User: The target is an inclusion body protein from Pseudomonadota.

Target sequence: MSSVNVLVAVNVEQALVQAASGNTNIGNFVYMVDSTGYCSSGQGGHELTTTVTSGETIVWTVQSIDPSTEVTIIGFEGNAIGTPGGSHIINPMQYPQFSGSVWGGQVYAASSGPDQYSIRLLLGGGVHCWFDPFIISNAPANQ

Starting minibinder: GKKKRFPLRITPLKEDGKIVGYRFTLRRPNGTVLTEIDLPLEKLGAKKFPEEPIDMTIEVPENPDDDDQNELDAMVEMMKMMVKFMRYLRQ

In silico complex, binder last:
Amino acid sequence: MSSVNVLVAVNVEQALVQAASGNTNIGNFVYMVDSTGYCSSGQGGHELTTTVTSGETIVWTVQSIDPSTEVTIIGFEGNAIGTPGGSHIINPMQYPQFSGSVWGGQVYAASSGPDQYSIRLLLGGGVHCWFDPFIISNAPANQ
Amino acid sequence: GKKKRFPLRITPLKEDGKIVGYRFTLRRPNGTVLTEIDLPLEKLGAKKFPEEPIDMTIEVPENPDDDDQNELDAMVEMMKMMVKFMRYLRQ
């Protein structure tokens, strides 16, 4: 059983400046990396495509680049997100001991291609923002 | 307990003579590459652009029965170092 860790680093100060103008898609201020190394594409960016095998667990951790500012995850959205059924592949849940900064779930289905999903974020004291990276879930090898 | 050491090298990436990013290469103790991640500088707001490679060691507590866990722990520590490096570049 293996886990894939995804770090979501956010330039909260600049994201808040943009959000004040009404544009809450803060992808330009998000830097993502995951522990898959070469298996994923887009390391360092906000459109990271995390490539996993169905059955693996994905754990997202969010943090601000500036330690004096705060960010948490408040939800996940997308055609791939939900309880088993349809196009869903994962249902991320908050790890309650980390106050919204750590979410995760086991991947329970393979996808037919890259699935774009949205991560909803809470910045500062109440500003809701979002960005939309990708997952690929491969089927386990069969004999 | 014992610690396991994973070398990390940060190398500037250049396009047209300008630094555009940094490559983080994390190696296993035996020298093979465990992971390699490029950090782009676009819109980071960097004010510093170190031009020399940086070498350091990622140390994690060793679990002698679970080398996969040791490698995962090292990747997590490298990702924490990447956040610290982004902060440094912005100062």

Expert: All structures and effects on binding here are computed estimates, with no experiment to test them.

User: The binder's E42 lies in a loop and makes a backbone hydrogen bond to the target's Y31. What does E42N do?

Expert: It ranks far higher than the start and becomes the running best. N42 only grazes the target's Y31 and Q43, but the binder shifts. Its P40 takes over the backbone bond to Y31, its T35 bonds to the target's N5, and its I37 moves from the target's Q43 to S35. Binder M79 leaves the target's V33 and D34. The gain probably comes from this new seating, which a shorter side chain may permit.

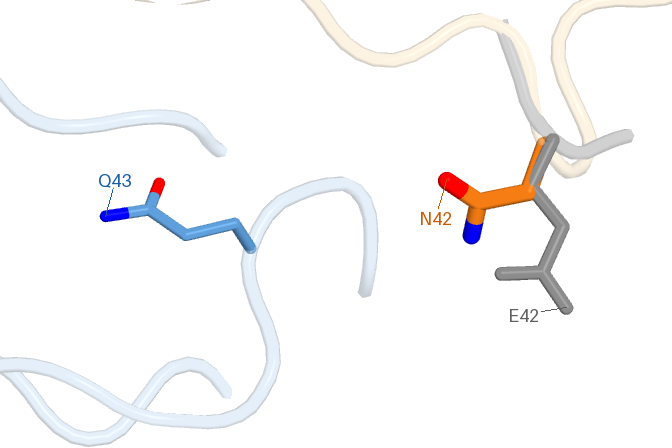
E42N beside the target's Q43, with the old binder laid onto the new pose, the old side chain gray, the new one orange and the target blue. In every panel, a dashed line is a polar contact in that particular model; only those that persist from model to model count as bonds in the text.

User: In that design, E36 on the binder's third strand just brushes the target's S35. How does E36Y fare?

Expert: The mutant ranks far worse than the running best. Y36 lies against the target's Y38 and Q43, and the binder adopts a different pose. The ring may be drawing it away from a better arrangement.

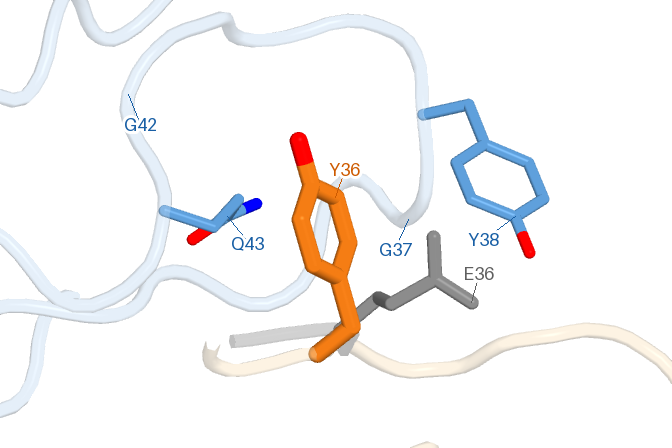
E36Y with the target's G37, Y38, G42 and Q43, the old binder overlaid on the new pose.

User: M79, on the binder's helix, rests against the target's N5, L7 and T61. What about M79F?

Expert: The ranking hardly moves, so methionine stays. F79 keeps those partners and adds the target's V6, while binder V83, M86 and R87 reach the target's I65. The site seems to accept a ring without rewarding it.

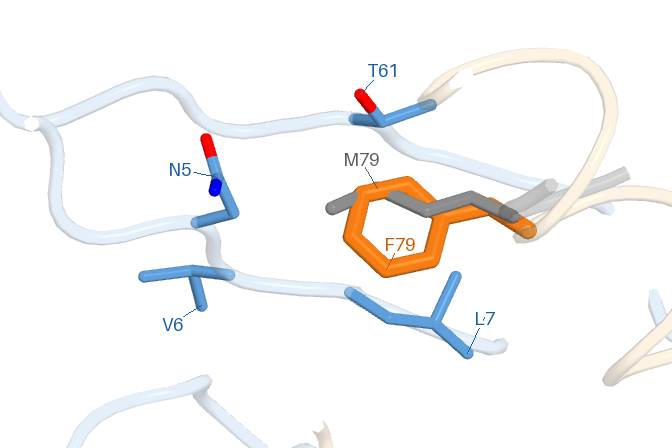
M79F among the target's N5, V6, L7 and T61.

User: Binder L72, on the same helix, packs against the target's Y95 and F98. What happens with L72A?

Expert: It scores far below the running best. A72 loses the aromatic partners and only skims the target's S35. The pose shifts, breaking the bonds from binder T35 and P40 to the target's N5 and Y31, while binder K43 meets the target's N11 and N28. Leucine likely anchors the helix on a hydrophobic patch that a methyl group cannot cover.

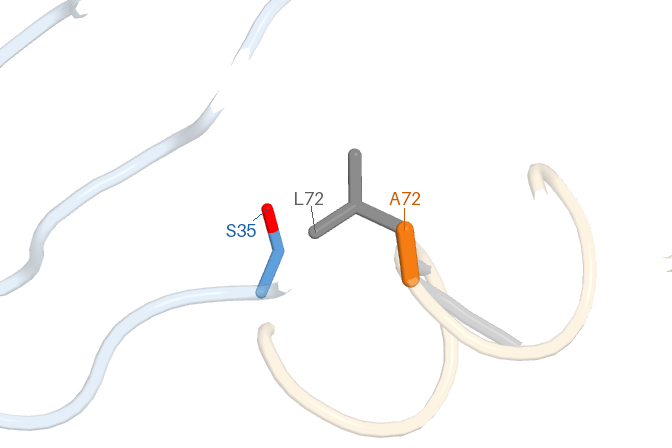
L72A and the target's S35, with the old binder superposed on the new pose.

User: Back at binder E36, with its faint touch on the target's S35, what does E36Q give?

Expert: This replacement is predicted to boost binding, and it joins E42N in the running best. Q36 touches S35 just as lightly, while binder M86 and R87 gain packing on the target's I65. Shedding a negative charge without adding bulk may suit this acidic target, though the local contacts do not explain the gain.

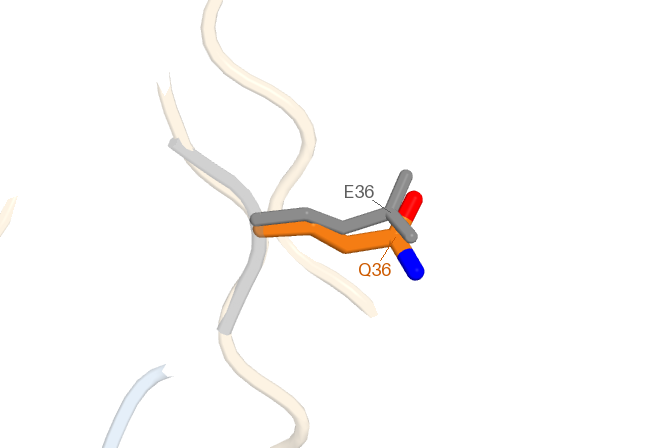
E36Q, with no target residue near enough to be drawn.

User: Binder M79 now contacts the target's N5, V6, L7 and T61. How does M79N compare?

Expert: It ranks better and is carried forward. N79 hydrogen-bonds to the target's N5 and T61 and still packs on L7 and T61. Binder L72 gains the target's V59, although binder T35 loses its bond to the target's N5 and binder P40 leaves V33. A compact amide can both donate and accept hydrogen bonds, which plausibly suits these polar strand residues.

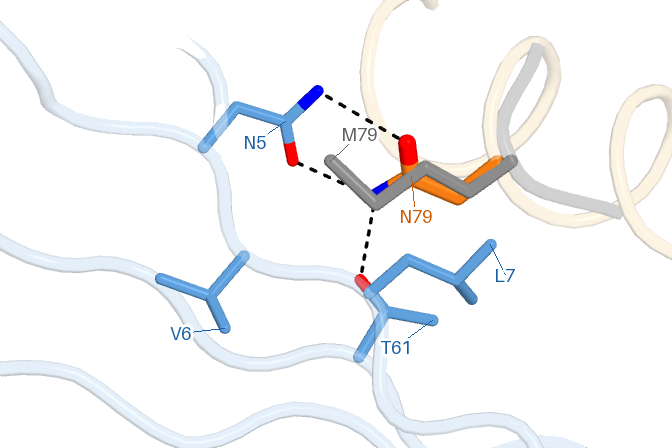
M79N with the target's N5, V6, L7 and T61.

User: D73 on the binder's helix only grazes the target's F98. Does D73S matter?

Expert: It scores level with the running best and is not kept. S73 is just as marginal against F98, suggesting that the acid contributes little.

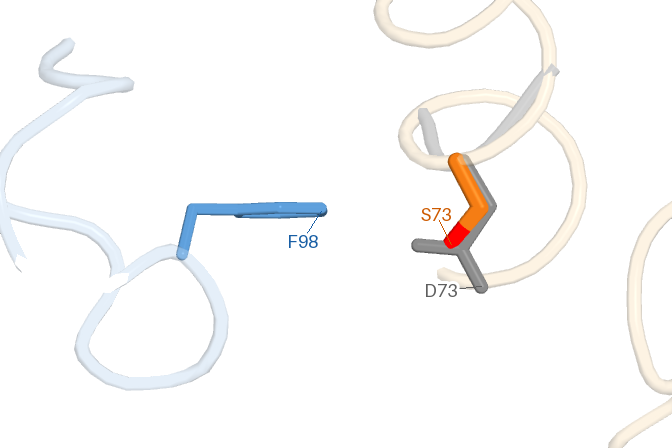
D73S next to the target's F98.

User: Binder N42 lightly touches the target's Y31 and Q43. What about N42D?

Expert: The rank is essentially unchanged, and asparagine remains. D42 has no lasting contact with the target. Since an acid is tolerated here, the earlier gain from E42N probably owes more to shortening the side chain than to removing its charge.

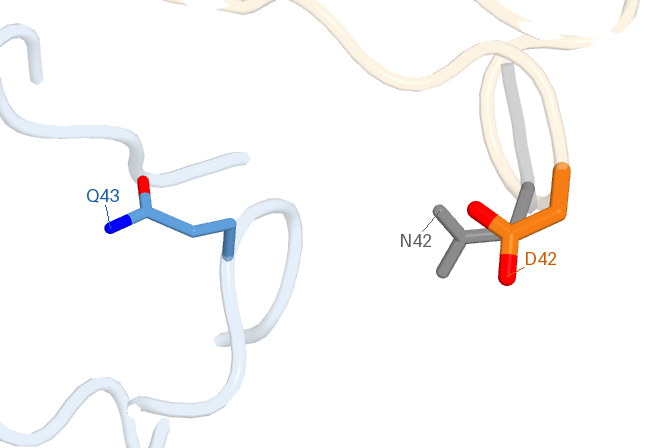
N42D near the target's Q43.

User: Binder N79 bonds to the target's N5 and T61 and sits against L7. What does N79H do?

Expert: The change is computed to be unfavorable. H79 keeps the packing and the bond to T61, but the bond to N5 passes to binder T35. Binder L72, K80 and R87 also lose their contacts with the target's V59, Q63 and S64, respectively. The ring may be unable to reproduce the amide's bonding geometry.

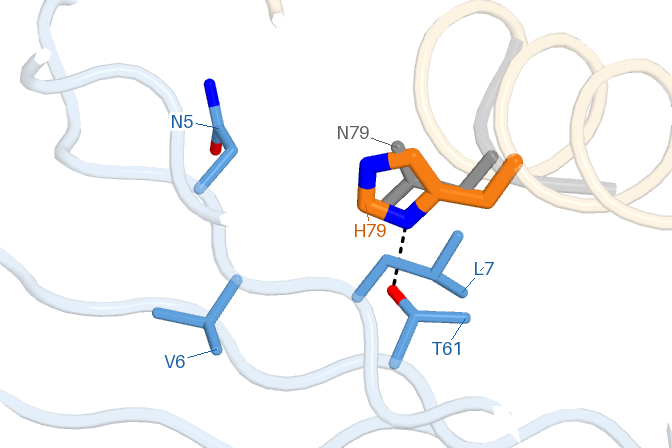
H79 in place of N79, with the target's N5, V6, L7 and T61.

User: And N79R, replacing that same link to the target's N5, L7 and T61?

Expert: That mutant ranks far lower. R79 retains the bonds to N5 and T61 and even reaches the backbone of the target's V59, but binder L72 loses V59 and binder M75 loses N5. Confining a long, charged side chain here may cost more than its bonds return. Size alone is an unlikely explanation, since phenylalanine matched methionine.

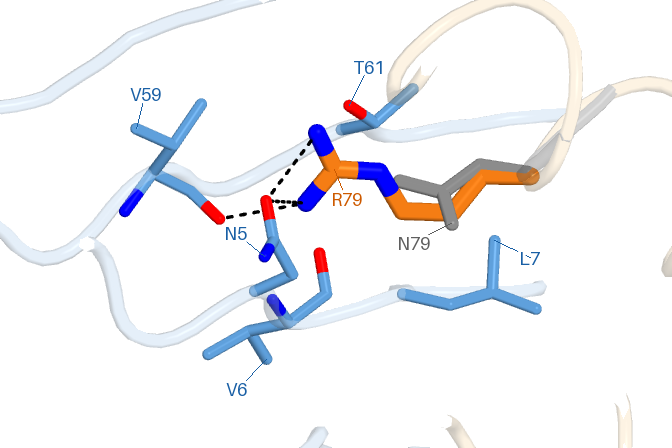
N79R alongside the target's N5, V6, L7, V59 and T61.

User: M75 on the binder's helix lies against the target's N5 and V59. How does M75Q do?

Expert: It ranks about even, so methionine is retained. Q75 hydrogen-bonds to N5 but gives up V59, and the polar gain may simply offset the hydrophobic loss.

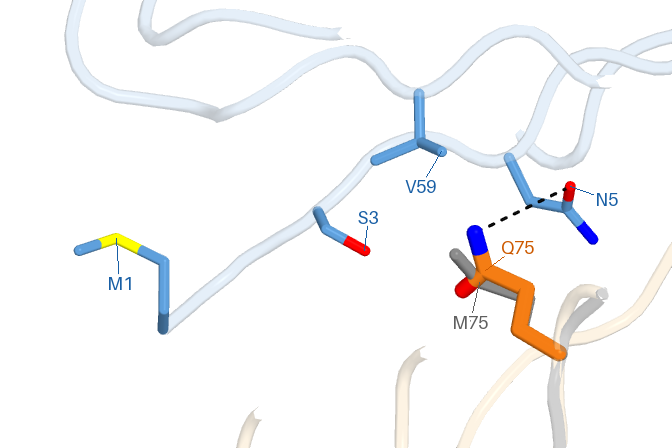
M75Q with the target's M1, S3, N5 and V59.

User: Binder Q69 hydrogen-bonds to the target's Q97. What is the effect of Q69E?

Expert: The prediction is neutral, and Q69 stays. E69 finds no stable partner on the target, so this bond at the edge of the interface appears dispensable.

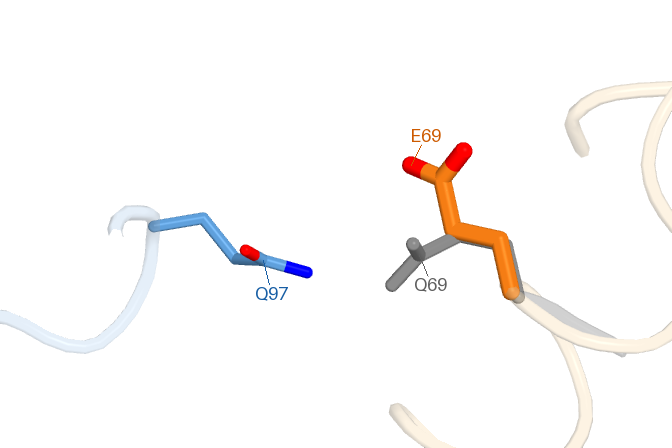
Q69E and the target's Q97.

User: What if binder D73, hardly in contact with the target's F98, is lengthened by D73E?

Expert: It scores neither above nor below the running best to any real degree. The longer E73 does rest on F98, but apparently adds too little to matter.

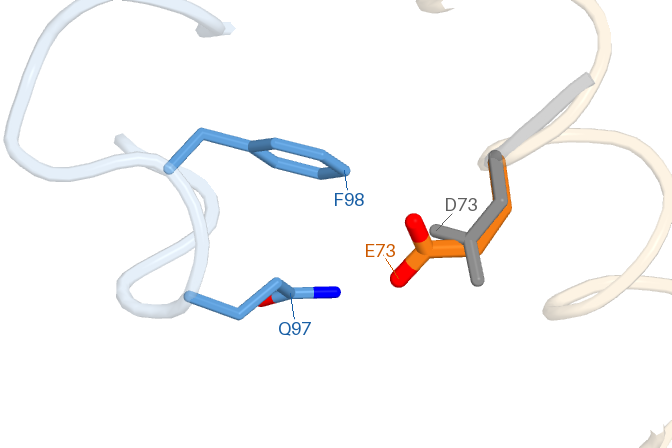
D73E beside the target's Q97 and F98.

User: V83 on the binder's helix sits against the target's L7 and Q63. What comes of V83W?

Expert: It is predicted to diminish binding sharply. W83 leaves L7, spreads over the target's A9, Q63, S64 and I65, and bonds to the S64 backbone. Meanwhile, binder K80 loses Q63, binder M86 loses A9, and binder R87 loses its own bond to S64. The indole seems to crowd out its neighbors.

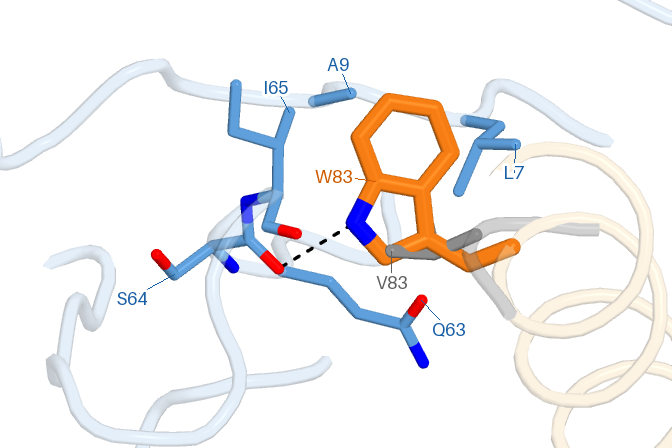
V83W among the target's L7, A9, Q63, S64 and I65.

User: Binder K80 leans on the target's Q63. How does K80R rank?

Expert: About the same, so lysine stays. R80 packs on Q63 too, as one might expect of another long, positive side chain.

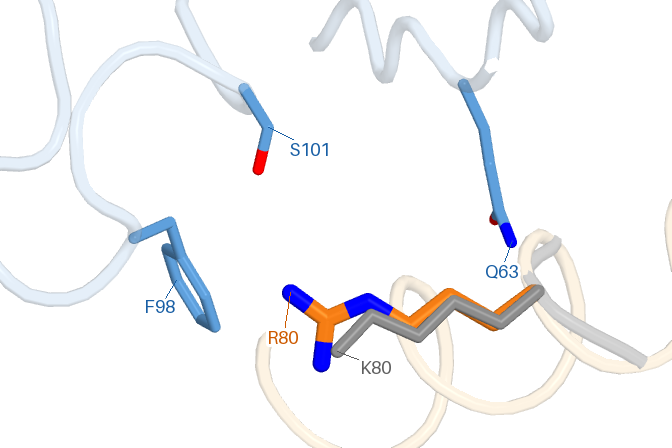
K80R with the target's Q63, F98 and S101.

User: How about D73Q, at the binder aspartate that skims the target's F98?

Expert: It makes no appreciable difference, and D73 remains. Q73 lies against F98, as glutamate did. With serine also neutral, neither length nor negative charge seems important here.

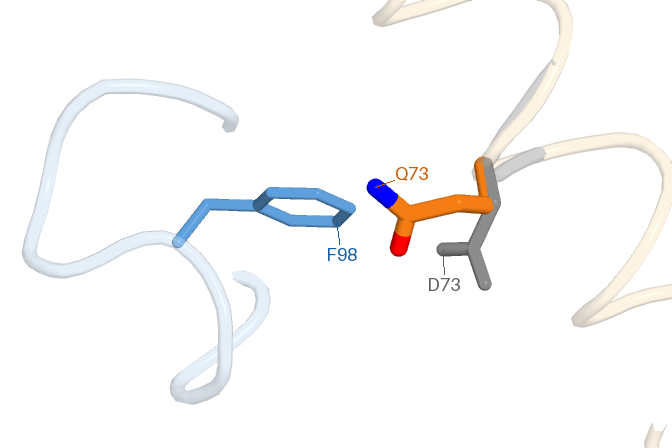
D73Q near the target's F98.

User: Binder L72 currently touches the target's V59, Y95 and F98. What does L72W do?

Expert: The mutant scores well below the running best, a large drop. W72 keeps V59 and Y95 and reaches the target's T57, but loses F98. Binder M75 picks up the target's S3, and binder K80 loses Q63. Both alanine and tryptophan forfeit F98, which suggests that this patch needs a side chain close to leucine in size and shape.

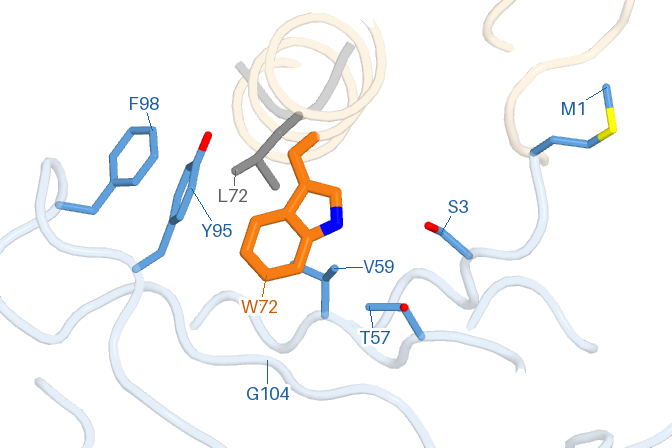
L72W surrounded by the target's M1, S3, T57, V59, Y95, F98 and G104.

User: And K80F, where the binder's lysine meets the target's Q63?

Expert: It ranks on a par with the running best and is not adopted. F80 keeps Q63 and adds the target's T61, so the positive charge does not look essential.

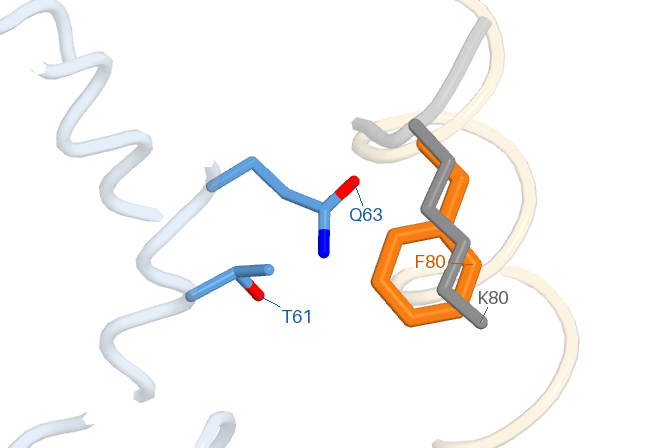
K80F against the target's T61 and Q63.

User: Binder V83 packs against the target's L7 and Q63. What about V83I?

Expert: The ranking holds steady, and valine stays. I83 keeps both partners and adds the target's A9, while binder K80 loses Q63. There appears to be room for an extra methylene, unlike an indole, but no benefit from it.

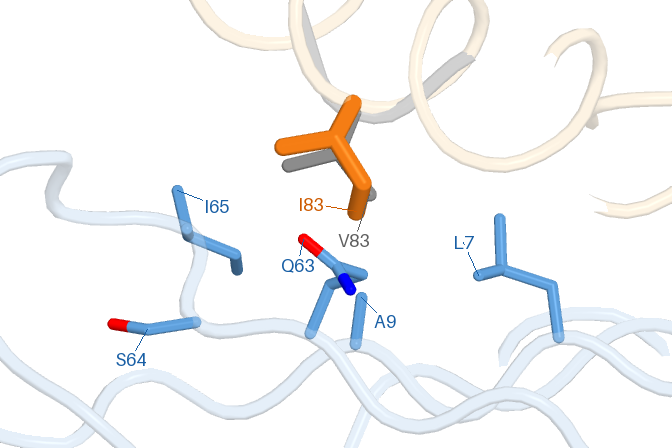
V83I with the target's L7, A9, Q63, S64 and I65.

User: Which design is best overall?

Expert: E36Q+E42N+M79N, which ranks far above the start and has a confidently predicted interface.

Its sequence is: GKKKRFPLRITPLKEDGKIVGYRFTLRRPNGTVLTQIDLPLNKLGAKKFPEEPIDMTIEVPENPDDDDQNELDAMVEMNKMMVKFMRYLRQ

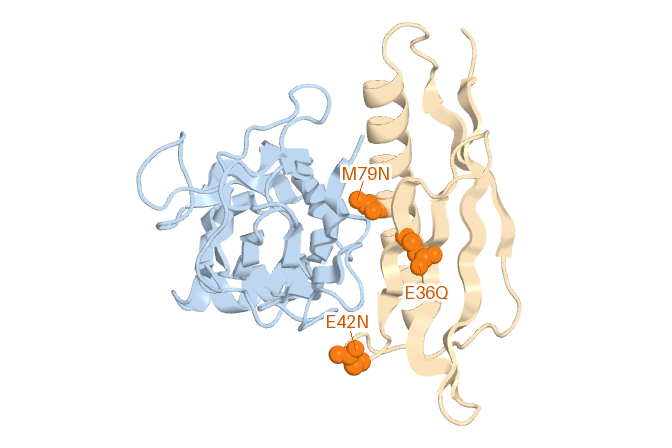
The whole final complex, with the target pale blue, the binder pale orange and the side chains that differ from the start as orange spheres.

User: What does this target want from a binder?

Expert: The predictions favor a helix laid across the target's strands. At binder position 72 they favor leucine, against the target's V59, Y95 and F98. At 79 they favor asparagine, bonding to the target's N5 and T61, and at 83 valine or isoleucine, over the target's L7 and Q63.

Other modeled contacts support these, though their positions were never varied. Binder V76 meets the target's F98 and V102, M82 meets L7, M86 meets A9, Y31 and I65, and R87 bonds to the backbone of S64 and I65. Alongside the helix, binder I37 covers the target's N5, V33, D34 and S35, while binder L39, P40 and L44 gather around the target's Y31.

Binder positions with little direct contact matter too: the predictions prefer a short asparagine or aspartate at 42 and glutamine at 36. Positions 69, 73, 75 and 80 tolerate the replacements tried. The choices to avoid are alanine or tryptophan at 72, histidine or arginine at 79, tryptophan at 83 and tyrosine at 36. Extra contacts from a larger side chain bring no predicted gain here, especially when they displace those of its neighbors.